The target, a META domain-containing protein from Leucobacter allii: MGNVQEDIVGTWRSEEPGAPELTFAEDGAVSGTDGCNRIVSRYTVAEDRAVIEAFATTKMACQGVDTWLGAASEAVPDGTELQILNSGGDAIGVLERVE

The starting binder, an antibody Fv: VH: EVQLVQSGAEVKKPGASVKVSCKASGYTFTDHKISWVRQAPGQRLEWMGYITIRLNLQKYNEKFTGRVTITRDTSASTAYMELSSLRSEDTAVYYCAREYYQRGPRGVDLFDYWGQGTLVTVSS VL: DIQMTQSPSSLSASVGDRVTITCRASQDISNYLNWYQQKPGKAPKLLLYYADNLESGVPSRFSGSGSGTDYTLTISSLQPEDFATYFCQQSKRSPRTFGGGTKVEIK

Predicted complex (target, then binder):
């Protein structure tokens, strides 16, 4: 059985254009980018996931960048991958653990 | 104690579909991914995709996009892989494998338990 | 996709020999590399994970090393039961990819 708090802490990134990224800190802070807009929020740990507080951000579009990570509401650690869900519980993308 | 038991060998004609089952036992089925990996005669292993059992989310190797469908039945602790529009080059042994995350300072995803394999032969 | 190139594709060695098999990734995989053994007609068996960690129950004559793009599996004193094909597999990025394998034959 994993410990979500222990598993989630660190930096997770996709190599797609814009390099969307989230960093989860031990103190409950989460920060990063959707590839175009800055993400700053907090998270709490539930059963098998991190629940990310709703955050306000600019909705800028960057050419060639899919800003899907801006809709992140939950993050489920799954080995070296982090499954990202929106507020409706739909999977919207995957980030990979950074060394 | 962990076991993955696959359905038996199949012979198919080109253009048909095949569905292979993989019944898991000895662990909590929803705690791990199941990957499907095939090995054509004399060829390297090819990863086809996985399913995250708990979330019912799939990721596929783009090589097989449009032809492979991975599903599960949690009440039966069984995963399935269906490959459609079969061709002769799809003749292979198809394995299911439990994808396990080894925890530690240097964690890694790995395939720690494998099914016995299912030979699928595609011939006219 | 990250391509995995193994060498040699096959080798013959005597009982007691040191055997070295190499695996090269097309880009850095940061030790996200596993080694498997496959005997004829059988499913693969995990030997090492994260480049150099020995799976439980695997004899200590097996060891791994390497970093970045270059990795090595070593069998320090080859035994008759080590006749098999060995292959590496990276888990850094999807899709998971495997090396072409190295067939080890005992003289």
């Amino acid at each position: 059985m994993g410990n979500v708090q222990e598993d989630i802490v660190g930096t997770w990134r996709s190599e797609e254009p814009g390099a969307p990224e989230l960093t989860f800190a031990e103190d409950g802070a989460v920060s990063g980018t959707d590839g175009c807009n800055r993400i700053v929020s907090r998270y709490t740990v539930a059963e098998d996931r991190a629940v990310i507080e709703a955050f306000a951000t600019t909705k800028m579009a960057c050419q060639g960048v899919d800003t899907w990570l801006g809709a992140a509401s939950e993050a489920v650690p799954d080995g070296t991958e982090l499954q990202i869900l929106n507020s409706g519980g739909d999977a919207i993308g995957v980030l990979e653990r950074v060394e | 104690e962990v076991q993955l038991v696959q359905s038996g060998a199949e012979v198919k004609k080109p253009g048909a579909s095949v569905k292979v089952s993989c019944k898991a036992s000895g662990y909590t089925f929803t705690d791990h991914k199941i990957s499907w990996v095939r090995q054509a005669p004399g060829q390297r292993l090819e990863w086809m995709g996985y399913i995250t059992i708990r979330l019912n989310l799939q990721k596929y190797n783009e090589k097989f996009t449009g032809r492979v469908t991975i599903t599960r039945d949690t009440s039966a602790s069984t995963a399935y892989m269906e490959l459609s529009s079969l061709r002769s080059e799809d003749t292979a042994v198809y394995y299911c494998a439990r994808e396990y995350y080894q925890r530690g300072p240097r964690g890694v995803d790995l395939f720690d338990y494998w099914g016995q394999g299912t030979l699928v032969t595609v011939s006219s | 996709d990250i391509q995995m190139t193994q060498s040699p594709s096959s080798l013959s060695a005597s009982v007691g020999d040191r055997v070295t098999i190499t695996c090269r990734a097309s880009q850095d995989i940061s030790n996200y590399l596993n080694w498997y053994q496959q005997k004829p007609g059988k499913a693969p068996k995990l030997l090492l994970y994260y480049a150099d960690n020995l799976e439980s129950g695997v004899p200590s004559r097996f060891s791994g090393s390497g970093s970045g793009t270059d990795y090595t599996l070593t069998i320090s004193s080859l035994q008759p039961e080590d006749f098999a094909t060995y292959f590496c597999q990276q888990s850094k990025r999807s899709p998971r990819t495997f090396g072409g394998g190295t067939k080890v034959e005992i003289k």

The site centres on target residues D78, G79, T80 and E81, an acidic turn between strands, with D7 nearby and a less polar surface around Q83 and A91. Binder residues are marked VH or VL, all others belong to the target, and numbering is sequential along each chain. All structures and mutation effects here come from a model's predictions, not from measurement. Each variant is made from the parent, the best design so far.

What does VH L57F/D109Q do to the starting design?

Prediction: A gain, and this variant becomes the parent. VH F57 extends leucine's contact with A91 to Q83, G93 and V94. VH Q109 keeps the hydrogen bonds to T80, adds one to the D78 backbone and removes a negative charge beside the acidic turn. Either mutation could be responsible.

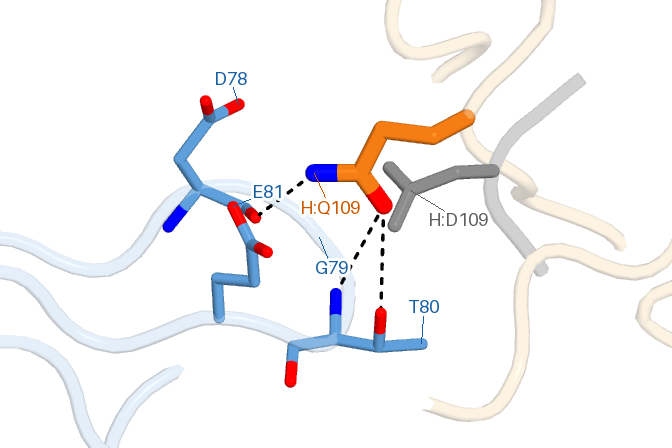
VH D109Q beside target D78 to E81, with the old side chain gray, the new one orange and target residues blue. Here and below, any dashes link polar atoms that lie close in one sampled model; the discussion ignores those that don't recur across predictions.

How does VH Y50L/F57L fare?

Prediction: It is far less likely to bind, and the model cannot place it reliably. Leucine cannot make the hydrogen bond from VH Y50 to E81, and offers less packing surface than VH F57. Both changes may matter.

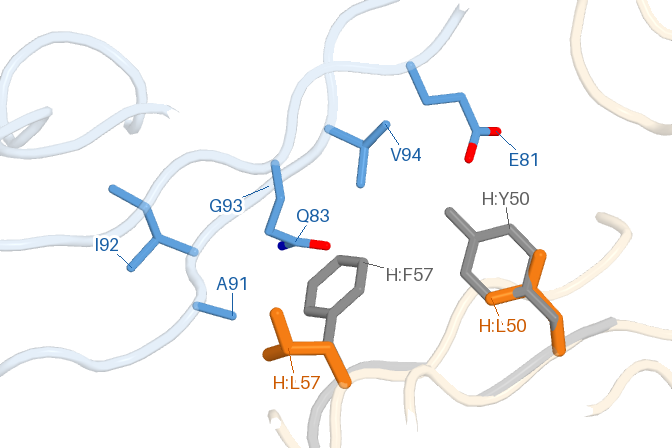
VH Y50L/F57L laid onto the parent's pose, near target E81, Q83, A91 and V94.

What happens with VH Q109Y?

Prediction: A large loss, with no dependable binding arrangement. Glutamine's flexible amide bonds to D78 and T80 in the parent, and a bulky ring probably cannot fit the turn in the same way.

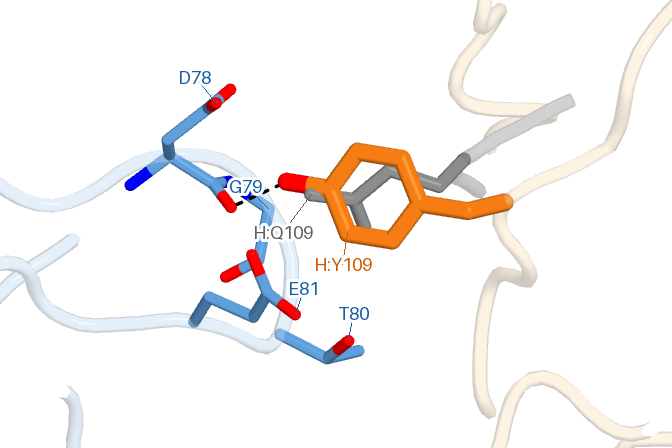
VH Q109Y beside target D78 to E81.

What about VH Y50L/Q109N with VL S94E?

Prediction: Binding is much less likely, and the complex is uncertain. VH L50 cannot hydrogen-bond to E81, and VH N109 has less reach toward the turn. VL S94, whose backbone bonds to E96, becomes an acid in acidic surroundings. These effects cannot be separated.

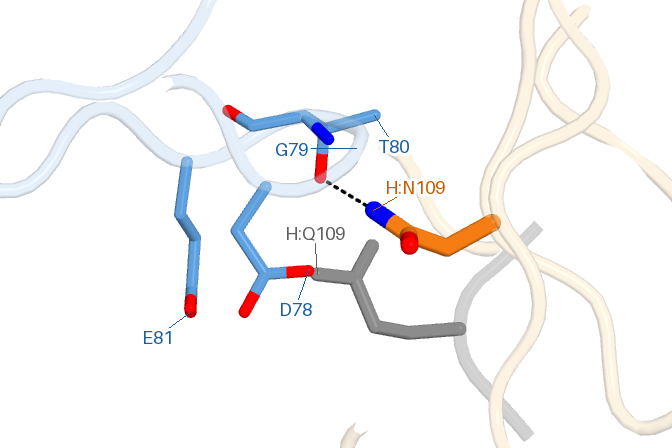
VH Q109N beside target D78 to E81.

How does VL Y32S compare with the parent?

Prediction: The loss is large, and no convincing complex emerges. The VL Y32 ring rests against T80, and serine is probably too small to supply that packing.

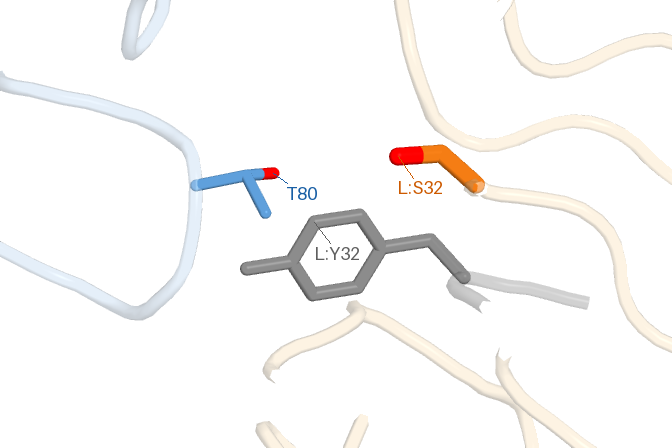
VL Y32S beside target T80.

What follows from VH T52N?

Prediction: This variant is more likely to bind and becomes the parent. Both small polar side chains only graze Q83, so the contacts do not explain the gain.

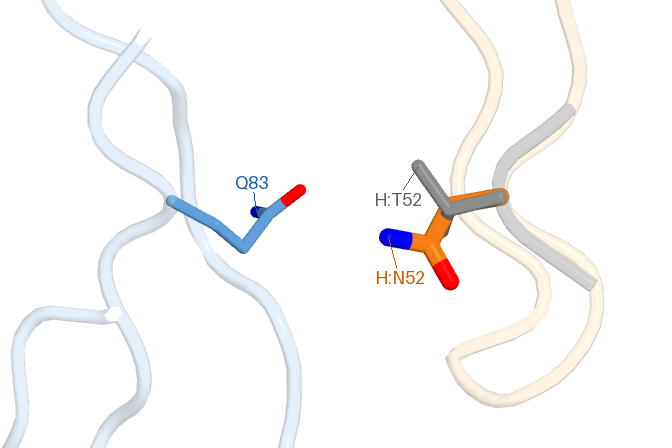
VH T52N beside target Q83.

What does the reversion VH Q109D do?

Prediction: It makes binding less likely. Aspartate keeps the T80 hydrogen bonds but loses the one to the D78 backbone. Elsewhere, VH N52 gains a bond to D78, while VH L55 and VL Y32 lose packing. Glutamine's length and neutrality seem to suit this acidic turn better.

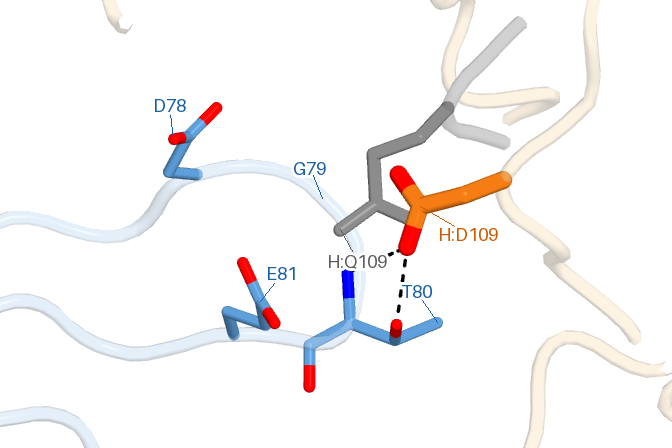
VH Q109D beside target D78 to E81.

How does VH Y50T/G104A turn out?

Prediction: A large loss, leaving the binder's position uncertain. Threonine is probably too short to replace VH Y50 against E81. VH G104 only brushes G2, though alanine there could also restrict the loop's shape.

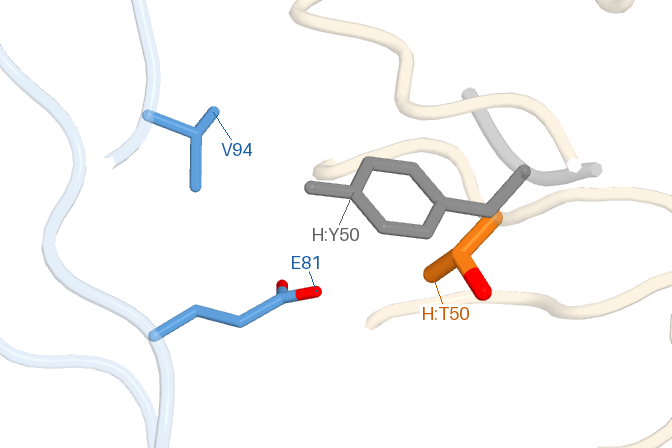
VH Y50T near target E81 and V94.

What is the effect of VH F57L/Y101E/G104L?

Prediction: The variant is far less likely to bind. VH L57 keeps A91 and V94 but gives up Q83 and G93. VH E101 puts a negative charge near D7 and D78, where tyrosine packs against the turn, and VH L104 makes no lasting contact. VH Q109 also loses its T80 bonds. Repulsion and reduced packing are both plausible causes.

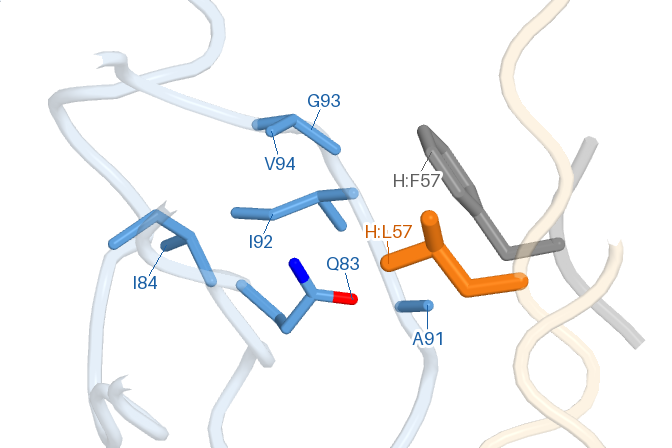
VH F57L near target Q83, A91, G93 and V94.

What comes of VH Y50F with VL K92I?

Prediction: A large loss, without a trustworthy structure. Phenylalanine keeps the ring but lacks the hydroxyl that bonds to E81. VL K92 hardly meets T80, which points toward the hydroxyl, but removing a positive charge near an acidic target may also contribute.

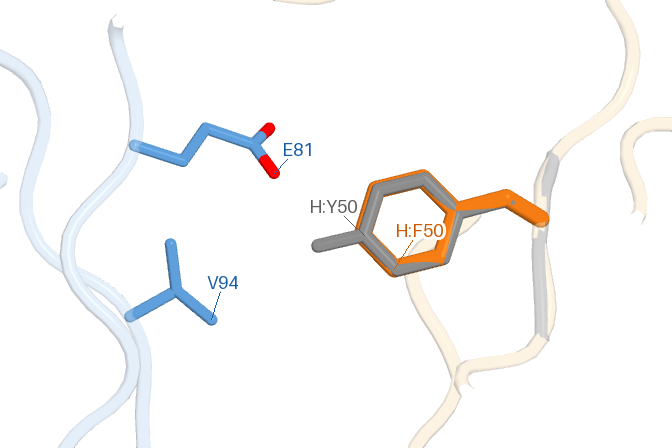
VH Y50F laid onto the parent's pose, near target E81 and V94.

How does VH Q102K/L110F with VL S30Y fare?

Prediction: A large gain, and all three mutations pass into the parent. VL Y30 packs against E99, where serine has no stable contact. Neither VH position touches the target steadily before or after, though they may influence charge or loop shape. VH Y101 gains a hydrogen bond to D7, while VH R103 loses its D7 salt bridge and VH Q109 its D78 bond. No single mutation can take the credit.

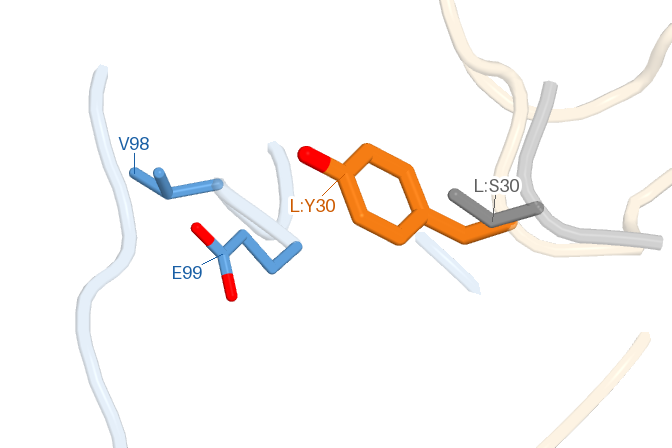
VL S30Y beside target V98 and E99.

What happens with VH Y101R?

Prediction: Binding becomes less likely. Arginine forms a salt bridge with D78 but gives up tyrosine's bond to D7 and packing against P77, and VH P105 loses its hold on E6 and D7. Tyrosine's link between these two target segments appears worth more than a complementary charge.

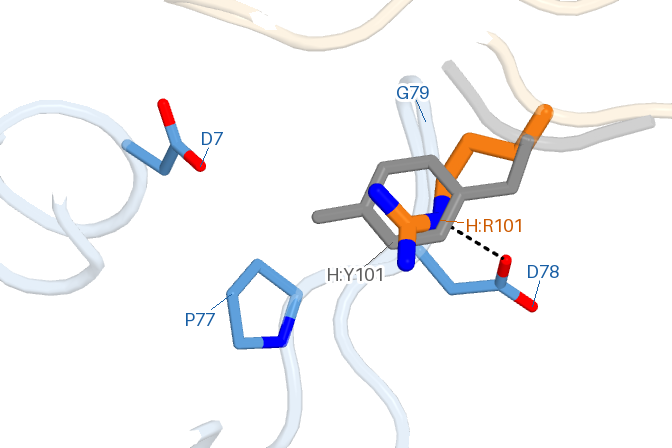
VH Y101R near target D7, P77, D78 and G79.

What about VH L55H/R106K/G107N?

Prediction: The model gives a large loss and no reliable placement. Histidine brings polarity where VH L55 lies against Q83, L85 and A91. In the parent, VH R106 bonds to the E99 backbone and the VH G107 backbone bonds to D7, and the replacements may disturb both.

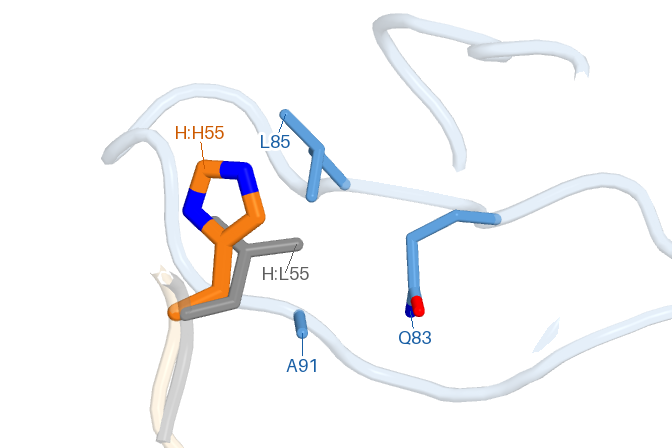
VH L55H laid onto the parent's pose, near target Q83, L85 and A91.

How does VH P105A/R106Y/G107V compare?

Prediction: It is much less likely to bind. The backbone bonds from VH P105 and VH G107 to D7 disappear, along with packing against E6. VH Y106 removes a like-charge pairing with R97 but loses the E99 bond, and VH V107 meets G79 instead of D7. Replacing proline and glycine probably reshapes the loop.

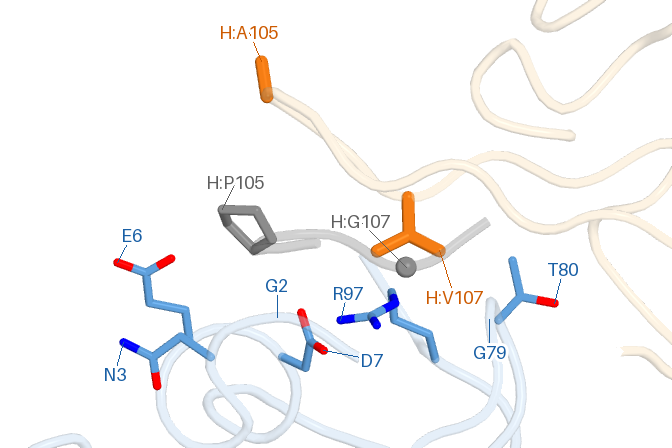
VH P105A/G107V near target E6, D7 and G79.

What does VH Q109Y with VL K92L/S94L do?

Prediction: A large loss, with the complex left unresolved. In this parent, VL K92 bonds to the R97 and V98 backbones and VL S94 to E81, and leucine side chains cannot hydrogen-bond. VH Q109Y alone gives a large predicted loss in an earlier parent, so the cost of the leucines is unknown.

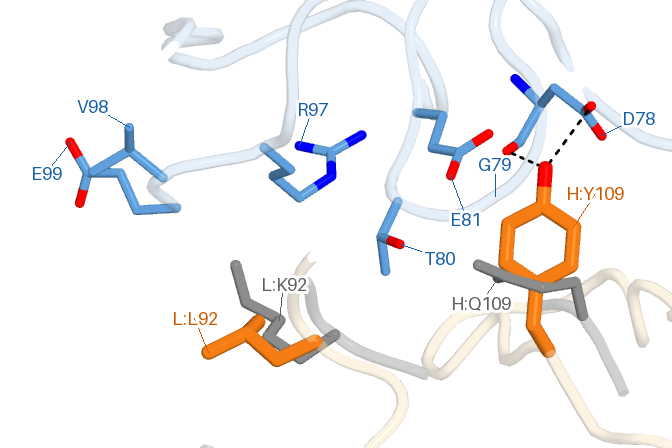
VH Q109Y and VL K92L near target D78 to E81 and R97 to E99.

What comes of VH Y50W/L55Q with VL Y30L?

Prediction: Binding is far less likely, and the model finds no clear fit. Tryptophan may crowd E81, glutamine puts a polar group against L85 and A91, and leucine removes the ring lying against E99. Any of these could contribute.

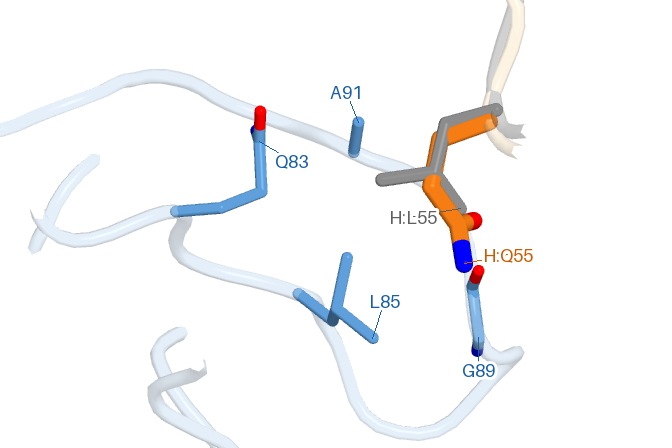
VH L55Q laid onto the parent's pose, near target Q83, L85 and A91.

The best design overall carries VH T52N/L57F/Q102K/D109Q/L110F and VL S30Y. By the model, it has a confident interface and is far more likely to bind than the start.

Its sequence: VH: EVQLVQSGAEVKKPGASVKVSCKASGYTFTDHKISWVRQAPGQRLEWMGYINIRLNFQKYNEKFTGRVTITRDTSASTAYMELSSLRSEDTAVYYCAREYYKRGPRGVQFFDYWGQGTLVTVSS VL: DIQMTQSPSSLSASVGDRVTITCRASQDIYNYLNWYQQKPGKAPKLLLYYADNLESGVPSRFSGSGSGTDYTLTISSLQPEDFATYFCQQSKRSPRTFGGGTKVEIK

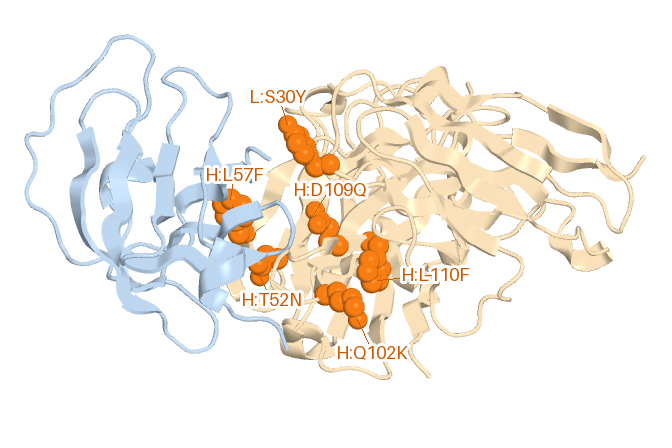
The final complex, with the target pale blue, the binder pale orange and mutated side chains as orange spheres.

The predictions favor a binder that surrounds the acidic turn with hydrogen-bond donors and well-placed positive charges. VH K33 and VL R96 form salt bridges with E81, VH Y50 and VL S94 hydrogen-bond to it, and a neutral, flexible glutamine at VH 109 holds T80. Single mutations support that glutamine, the tyrosines at VH 101 and VL 32, and asparagine at VH 52.

With less certainty, since the mutations come in groups, the predictions favor hydrophobic VH L55 and VH F57 over the surface around A91, an aromatic VL Y30 against E99, VL K92 bonding to the nearby backbone, and VH P105 and VH G107 presenting their backbone to D7. They argue against acids facing the turn, a bulky ring at VH 109, a small residue at VL 32 and polar residues at VH 55. Every variant that replaces VH Y50 is a large predicted loss, although none changes it alone.